A phenylalanine lies on a helix of our target, among leucines and alanines that form a greasy patch with polar residues around its rim. The protein is the probable ribonuclease VapC 2 from Alphaproteobacteria, and facing it is a helical minibinder of 75 residues. Every structure here is computed, and every verdict comes from a prediction, with no affinity measured.

Here is the target: MVSDSALLDTNIIVDYLNSVPEGREEFERYGNPCISIVTWMEVLVGVPPHLAAATREFLNALNIVALDDAVAERAVALRQRHKMKLPE

And here is the starting binder: MIKEKIEKLLKEIKKENPEAYNTLQWFSALTKFAKKKGKPDKVEETYEDYKEAIKNLSKKILELAKLIYEDVENN

Co-folded model of the target and the binder:
């Protein structure tokens, strides 16, 4: 039985990296923090230039949830509420 | 104490160079996580890459990066 897992969205991951207390609290609340491939991409878009390798290692140490239809539909719904611009 | 010096320099750098402040916070979080996962090679690699990238910036930024690295290595 997998317990203490949560799918964390992008803003929680970014807040954790920026040492924002609410982000650290939420990130550390779970024993098995998970992210989607969309979150993985979004964090790397915003990475400080000289920390890309270390950030990639950090993200890859988390459980990256496969993008299935249910996860993809939730990601689309979230993006439609706030119209996210794709990286170019 | 080394943690107090780190906090003081962070406050000064936040005023002087907000972009550097944000990068230093990410550097601190990334190295702490790597240390917690038992990957000291990644802590050192991250510091060396960052140090090389900022070597031409102010001595204050370089000193703070070094202090963060040492604090992570010792805790």
């Amino acid at each position: 039985m997998v317990s203490d897992s949560a799918l964390l969205d992008t803003n929680i991951i970014v807040d954790y990296l920026n040492s924002v207390p609410e982000g650290r609290e939420e990130f550390e609340r779970y024993g098995n923090p998970c992210i989607s491939i969309v979150t993985w991409m979004e964090v790397l878009v915003g990475v400080p230039p000289h920390l890309a390798a270390a950030t990639r290692e950090f993200l890859n140490a988390l459980n990256i949830v496969a993008l299935d239809d249910a996860v993809a539909e939730r990601a689309v719904a979230l993006r439609q509420r706030h119209k996210m611009k794709l990286p170019e | 104490m080394i943690k107090e010096k780190i906090e003081k320099l962070l406050k000064e750098i936040k005023k002087e160079n907000p972009e550097a402040y944000n990068t230093l916070q990410w550097f601190s979080a990334l190295t702490k996580f790597a240390k917690k996962k038992g990957k000291p090679d990644k802590v050192e690699e991250t510091y060396e890459d960052y140090k090389e990238a900022i070597k031409n910036l102010s001595k204050k930024i370089l000193e703070l990066a070094k202090l963060i690295y040492e604090d992570v290595e010792n805790n």

The binder's second helix lays Trp26, Leu30 and Phe33 across a patch that includes target Leu17, Leu51 and Phe58, while its third helix reaches target His50, Ala54 and Glu57. Each mutant is compared with the working design, the best one so far, and every swap is in the binder.

We begin with p.Ala34Phe/p.Lys42Leu. Ala34 has no steady contact, and Lys42 forms a salt bridge with target Glu57. Predicted affinity rises sharply, and this becomes the working design. Phe34 lies against target Ala54, Glu57 and Phe58, while Leu42 still touches Glu57 without the charge. Added nonpolar burial probably outweighs the lost salt bridge, though the swaps share the credit.

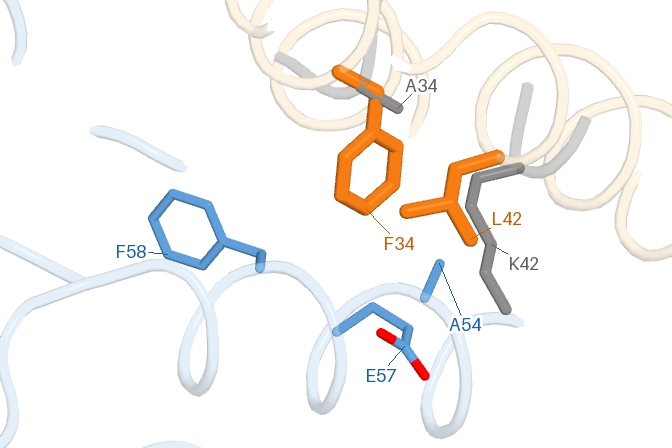
Here are p.Ala34Phe/p.Lys42Leu by target Ala54, Glu57 and Phe58, with old side chains gray, new ones orange and target residues blue. In every panel, a dashed line is a polar contact in that particular model; the discussion ignores those that don't recur across predictions.

Next comes p.Lys36His/p.Leu42Tyr. Lys36 only grazes target Glu28, and Leu42 rests on target Glu57. This mutant underperforms in silico. His36 finds no steady partner and Tyr42 hardly reaches Glu57, so the ring may fit there less well than leucine.

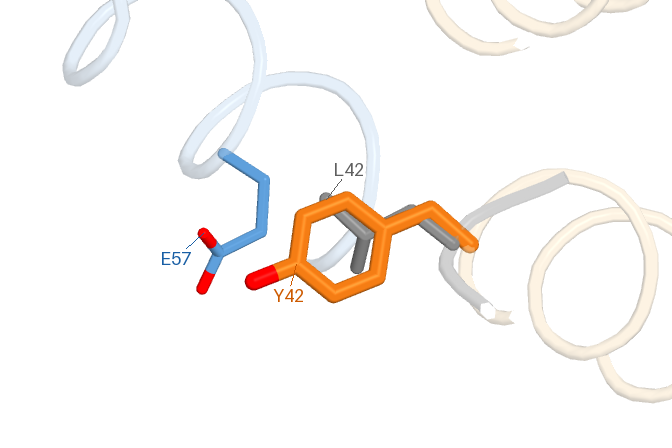
We see p.Leu42Tyr beside target Glu57.

Consider p.Trp26Leu/p.Phe34Ile/p.Lys36Leu/p.Ala53Met. Trp26 spans target Leu17, Asn18, Val47, Pro48 and Leu51, with hydrogen bonds to Thr55 and the Leu17 backbone. Phe34 covers target Ala54, Glu57 and Phe58, Lys36 brushes Glu28, and Ala53 touches His50. The set is predicted to be severely damaging. No reliable binding mode emerges, so we cannot assign blame, although two large aromatic side chains disappear at once.

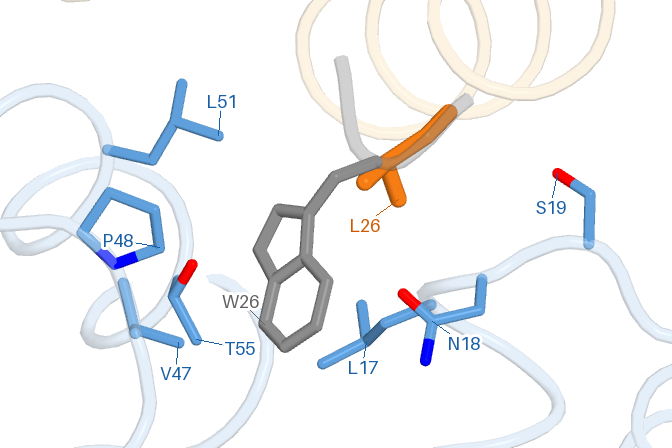
This view places p.Trp26Leu among target Leu17, Pro48, Leu51 and Thr55.

In p.Phe33Asn/p.Tyr50Trp, we replace a ring that sits on target Phe27, Phe58 and Ala61, and another that leans on target Leu51. Predicted affinity falls steeply. Asn33 hydrogen-bonds to target Tyr16 and keeps Phe58, but loses Phe27 and Ala61, while Trp50 still meets Leu51. The hydrogen bond seems poor payment for the lost hydrophobic cover.

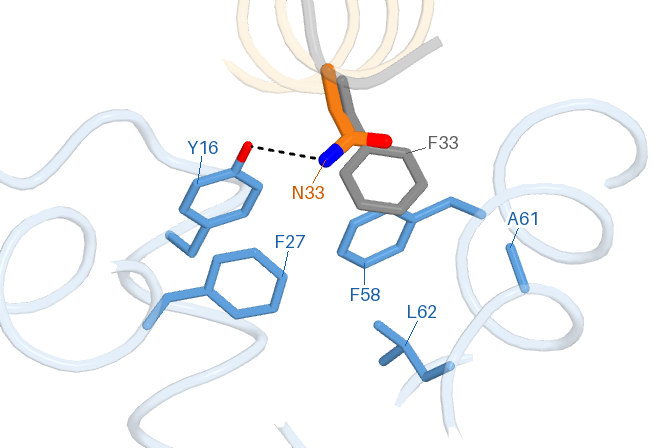
Target Tyr16, Phe27, Phe58 and Ala61 surround p.Phe33Asn.

Now take p.Trp26Ile/p.Ala29Ser. Trp26 has its broad footprint around target Leu17, Pro48 and Leu51, and Ala29 simply touches Leu17. The pair outperforms in silico and is carried forward. Ile26 packs against target Leu51 and gives up the tryptophan's hydrogen bonds. Ser29 stays on target Leu17 and hydrogen-bonds to Ser19 and the backbone of Tyr16 and Leu17. A small hydroxyl plausibly suits this polar edge, and the tryptophan proves dispensable in its company.

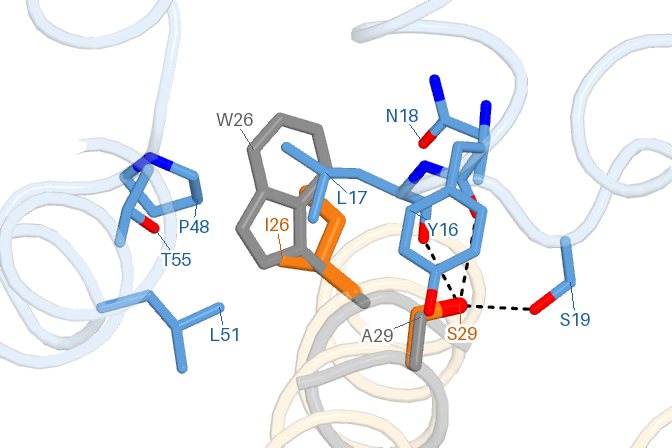
The swaps p.Trp26Ile/p.Ala29Ser appear with target Tyr16, Leu17, Ser19 and Leu51.

We turn to p.Lys14Arg/p.Asn22His/p.Ile26Val/p.Glu63Leu. Lys14 and Glu63 have no steady target contact, Asn22 skims target Asn18, and Ile26 meets Leu51. These swaps are predicted to be tolerated, with essentially no change, so the working design stays. His22 hydrogen-bonds to target Asn18 and touches Pro48, Val26 keeps Leu51, and the other two remain uninvolved. Extra contacts at the rim need not bring a gain.

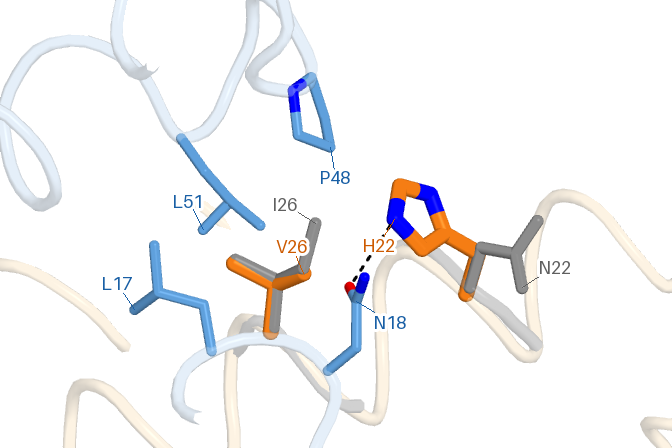
Shown are p.Ile26Val and p.Asn22His near target Leu17, Asn18, Pro48 and Leu51.

With p.Phe33His/p.Phe34Tyr, we alter both rings that flank target Phe58, one reaching target Phe27 and Ala61, the other Ala54 and Glu57. The mutant underperforms badly in silico, and its placement on the target is uncertain. Both replacements stay aromatic but add polar atoms, which may be costly to bury here.

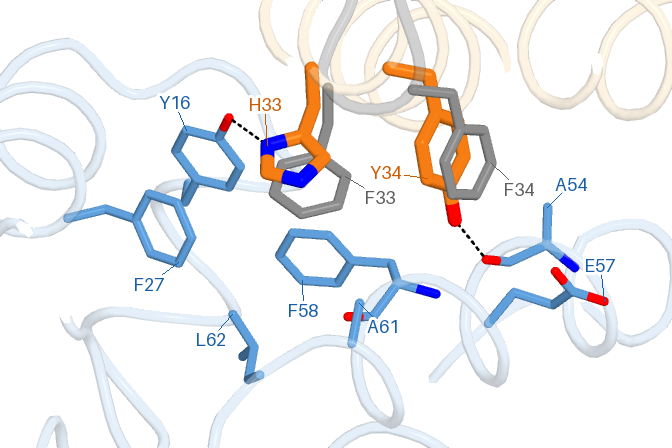
Here p.Phe33His/p.Phe34Tyr are drawn with target Phe27, Ala54, Glu57, Phe58 and Ala61.

The next mutant is p.Thr23Gln/p.Ser29Ala/p.Phe34Ala/p.Leu62Ala. Thr23 touches target Pro48 and His50, Ser29 bonds to Tyr16, Leu17 and Ser19, and Phe34 covers Ala54, Glu57 and Phe58. Binder Leu62 has no steady partner on the target. There is a large fall in predicted affinity. Gln23 gains a hydrogen bond to target His50, but Ala29 loses the serine's bonds, and neither Ala34 nor Ala62 makes steady contact. Undoing two earlier swaps is the likeliest cause.

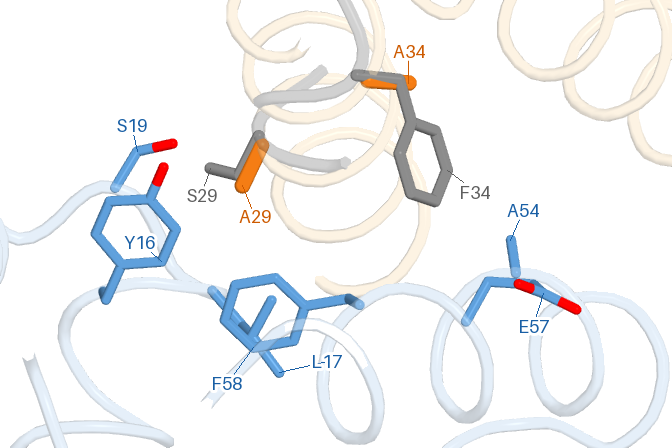
We see p.Ser29Ala/p.Phe34Ala opposite target Tyr16, Leu17, Ser19, Ala54, Glu57 and Phe58.

Then comes p.Phe34Ser/p.Ala53Val, changing the ring over target Ala54, Glu57 and Phe58 and the methyl against His50. It is predicted to be highly damaging, and no dependable complex results. Serine probably cannot fill the ring's space, though valine may also crowd the histidine.

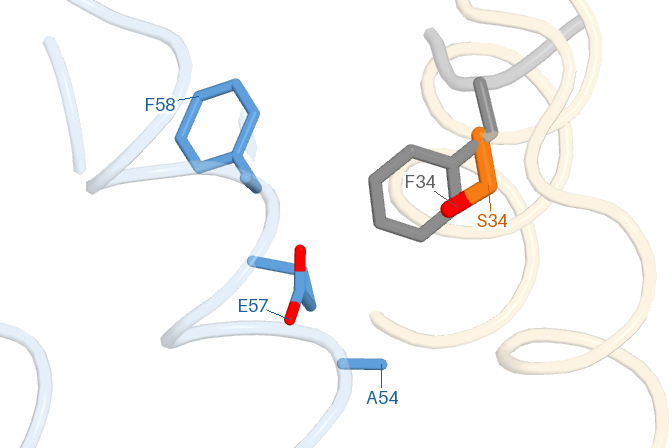
This is p.Phe34Ser facing target Ala54, Glu57 and Phe58.

In p.Phe33Met/p.Phe34Tyr, we revisit the two phenylalanines packed around target Phe58. Predicted affinity falls a long way, with no trustworthy arrangement to inspect. Methionine is greasy but lacks a flat face, and tyrosine adds a hydroxyl; either could spoil the fit.

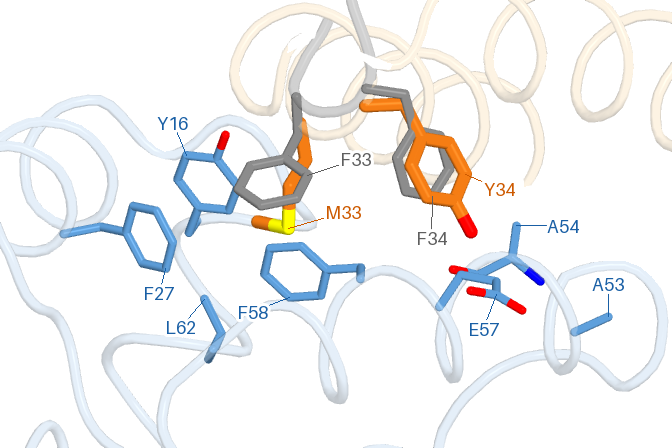
Overlaid on the working design's pose, p.Phe33Met/p.Phe34Tyr appear by target Phe27, Ala54, Glu57 and Phe58.

Now for p.Leu30Tyr/p.Tyr50Arg. Leu30 nestles among target Leu17, Ala54, Thr55 and Phe58, and binder Tyr50 lies on target His50 and Leu51. In silico, this mutant underperforms by a wide margin and has no convincing position. Tyrosine may be too bulky for the central seat, and arginine brings charge to a largely nonpolar contact.

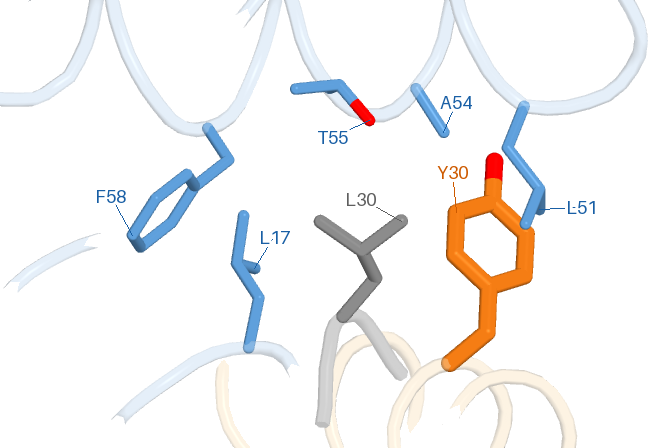
Superimposed on the working design's pose, p.Leu30Tyr is shown with target Leu17, Ala54, Thr55 and Phe58.

We move to p.Ile26Val/p.Leu30His/p.Phe33Trp/p.Leu42Val. Ile26 touches target Leu51, Leu30 and Phe33 converge on Phe58, and Leu42 meets Glu57. The combination is predicted to be very damaging, leaving the binding mode unresolved. Val26 was tolerated earlier, so suspicion leans toward the polar His30 or the larger Trp33, without clearing Val42.

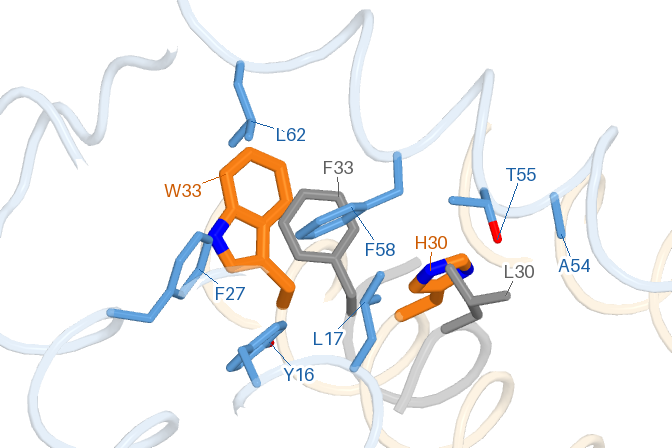
Target Leu17, Phe27, Thr55 and Phe58 frame p.Phe33Trp and p.Leu30His.

Another mutant carries p.Thr23Tyr/p.Ile26Tyr/p.Phe33Val/p.Leu42Arg. Thr23 sits by target Pro48 and His50, Ile26 by Leu51, Phe33 by Phe27, Phe58 and Ala61, and Leu42 by Glu57. Predicted affinity falls drastically. Without a credible complex, we cannot tell whether Arg42 pairs with the glutamate, and losing the ring at 33 is just one plausible cause.

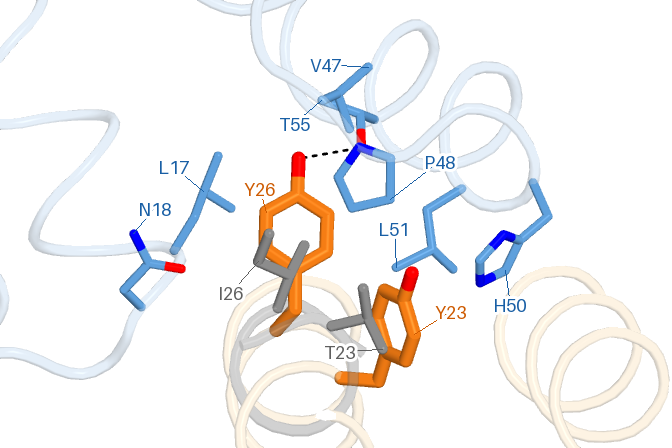
Here p.Ile26Tyr and p.Thr23Tyr are seen with target Leu17, Pro48, His50 and Leu51.

Consider now p.Ile13Thr/p.Glu19Gln/p.Thr23Asp/p.Ala53Gly. Ile13 and Glu19 make no steady target contact, Thr23 touches target Pro48 and His50, and Ala53 also meets His50. The set is predicted to be advantageous, and we adopt it as the working design. Asp23 keeps only Pro48, Gly53 barely reaches His50, and Thr13 and Gln19 stay uninvolved. Binder Phe27 regains a contact with target Leu51. The helices may settle slightly differently, but the contacts do not really explain the gain.

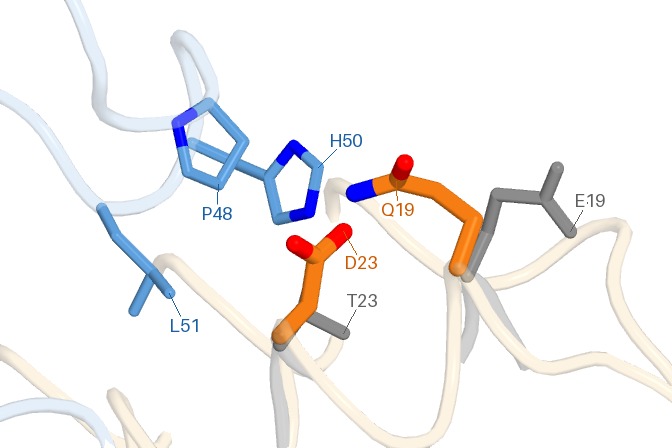
The view shows p.Thr23Asp and p.Glu19Gln with target Pro48, His50 and Leu51.

Next is p.Leu30Glu/p.Phe34Tyr. Leu30 contacts target Leu17, Ala54, Thr55 and Phe58, and Phe34 shares Ala54 and Phe58 while also reaching Glu57. The mutant heavily underperforms in silico and cannot be placed with confidence. Burying a carboxylate is probably expensive, and the tyrosine may add to the cost.

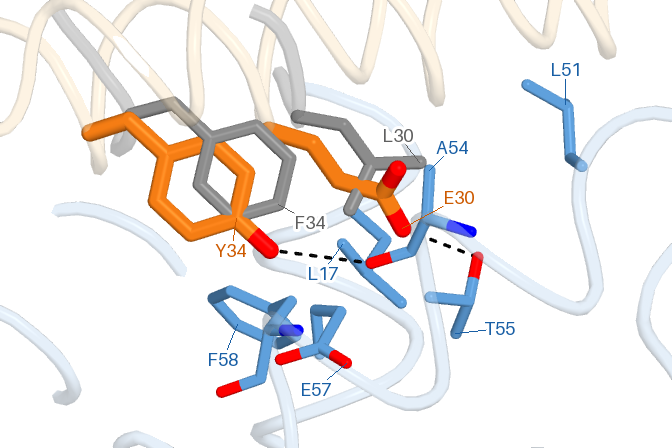
We see p.Leu30Glu/p.Phe34Tyr beside target Leu17, Ala54, Thr55, Glu57 and Phe58.

Take p.Phe27Tyr/p.Leu30Glu/p.Phe33Glu/p.Lys36Met. Binder Phe27 rests on target Leu51, Leu30 and Phe33 cover Phe58 and its neighbors, and Lys36 glances off Glu28. Predicted affinity falls sharply, and no well-defined complex remains. Two negative charges aimed at the greasy patch are the likely trouble.

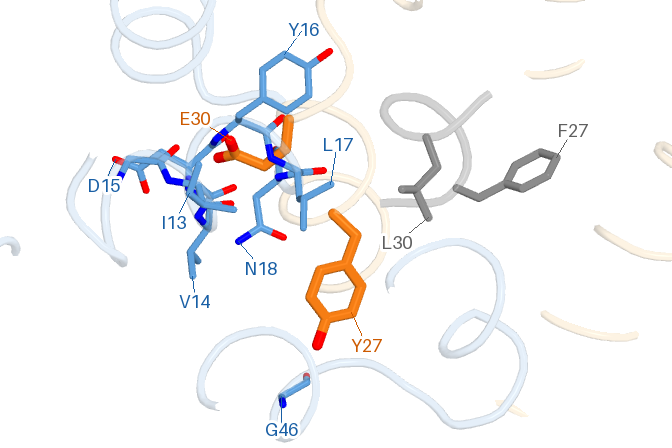
Laid onto the working design's pose, p.Leu30Glu and p.Phe27Tyr appear near target Tyr16, Leu17 and Asn18.

The best design overall therefore carries p.Ile13Thr/p.Glu19Gln/p.Thr23Asp/p.Trp26Ile/p.Ala29Ser/p.Ala34Phe/p.Lys42Leu/p.Ala53Gly. It far outperforms the start in silico, with a confidently modelled interface.

Its sequence is: MIKEKIEKLLKETKKENPQAYNDLQIFSSLTKFFKKKGKPDLVEETYEDYKEGIKNLSKKILELAKLIYEDVENN

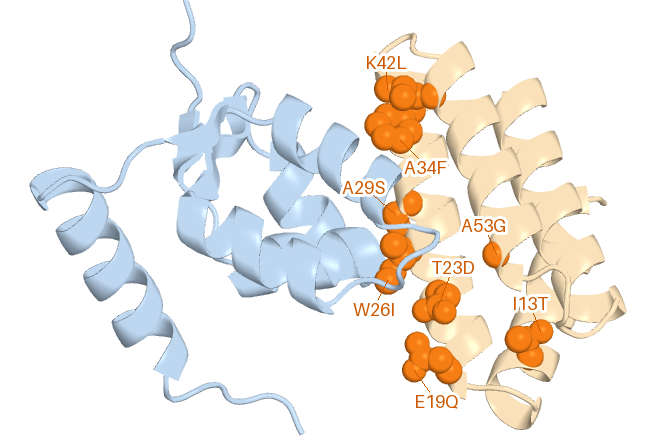
The whole final complex has the target in pale blue, the binder in pale orange and side chains that differ from the start as orange spheres.

So what does this target want? The predictions favor a nonpolar core around its Phe58: leucine at binder position 30, reaching target Leu17, Ala54 and Thr55, and phenylalanines at 33 and 34. Beside that core, they favor a small hydrogen-bonding serine at 29 for target Tyr16, Leu17 and Ser19. Target Leu51 is well served by isoleucine or valine at binder position 26, together with binder Phe27 and Tyr50, and leucine at 42 can meet target Glu57 without a salt bridge. The rim near target Pro48 and His50 looks more forgiving.

The predictions argue against charge, polar atoms or a marked change of size at binder positions 30, 33 and 34. Every mutant that disturbs that trio in the working design fares far worse, although each carries several swaps, so the case is stronger for the cluster than for any single residue.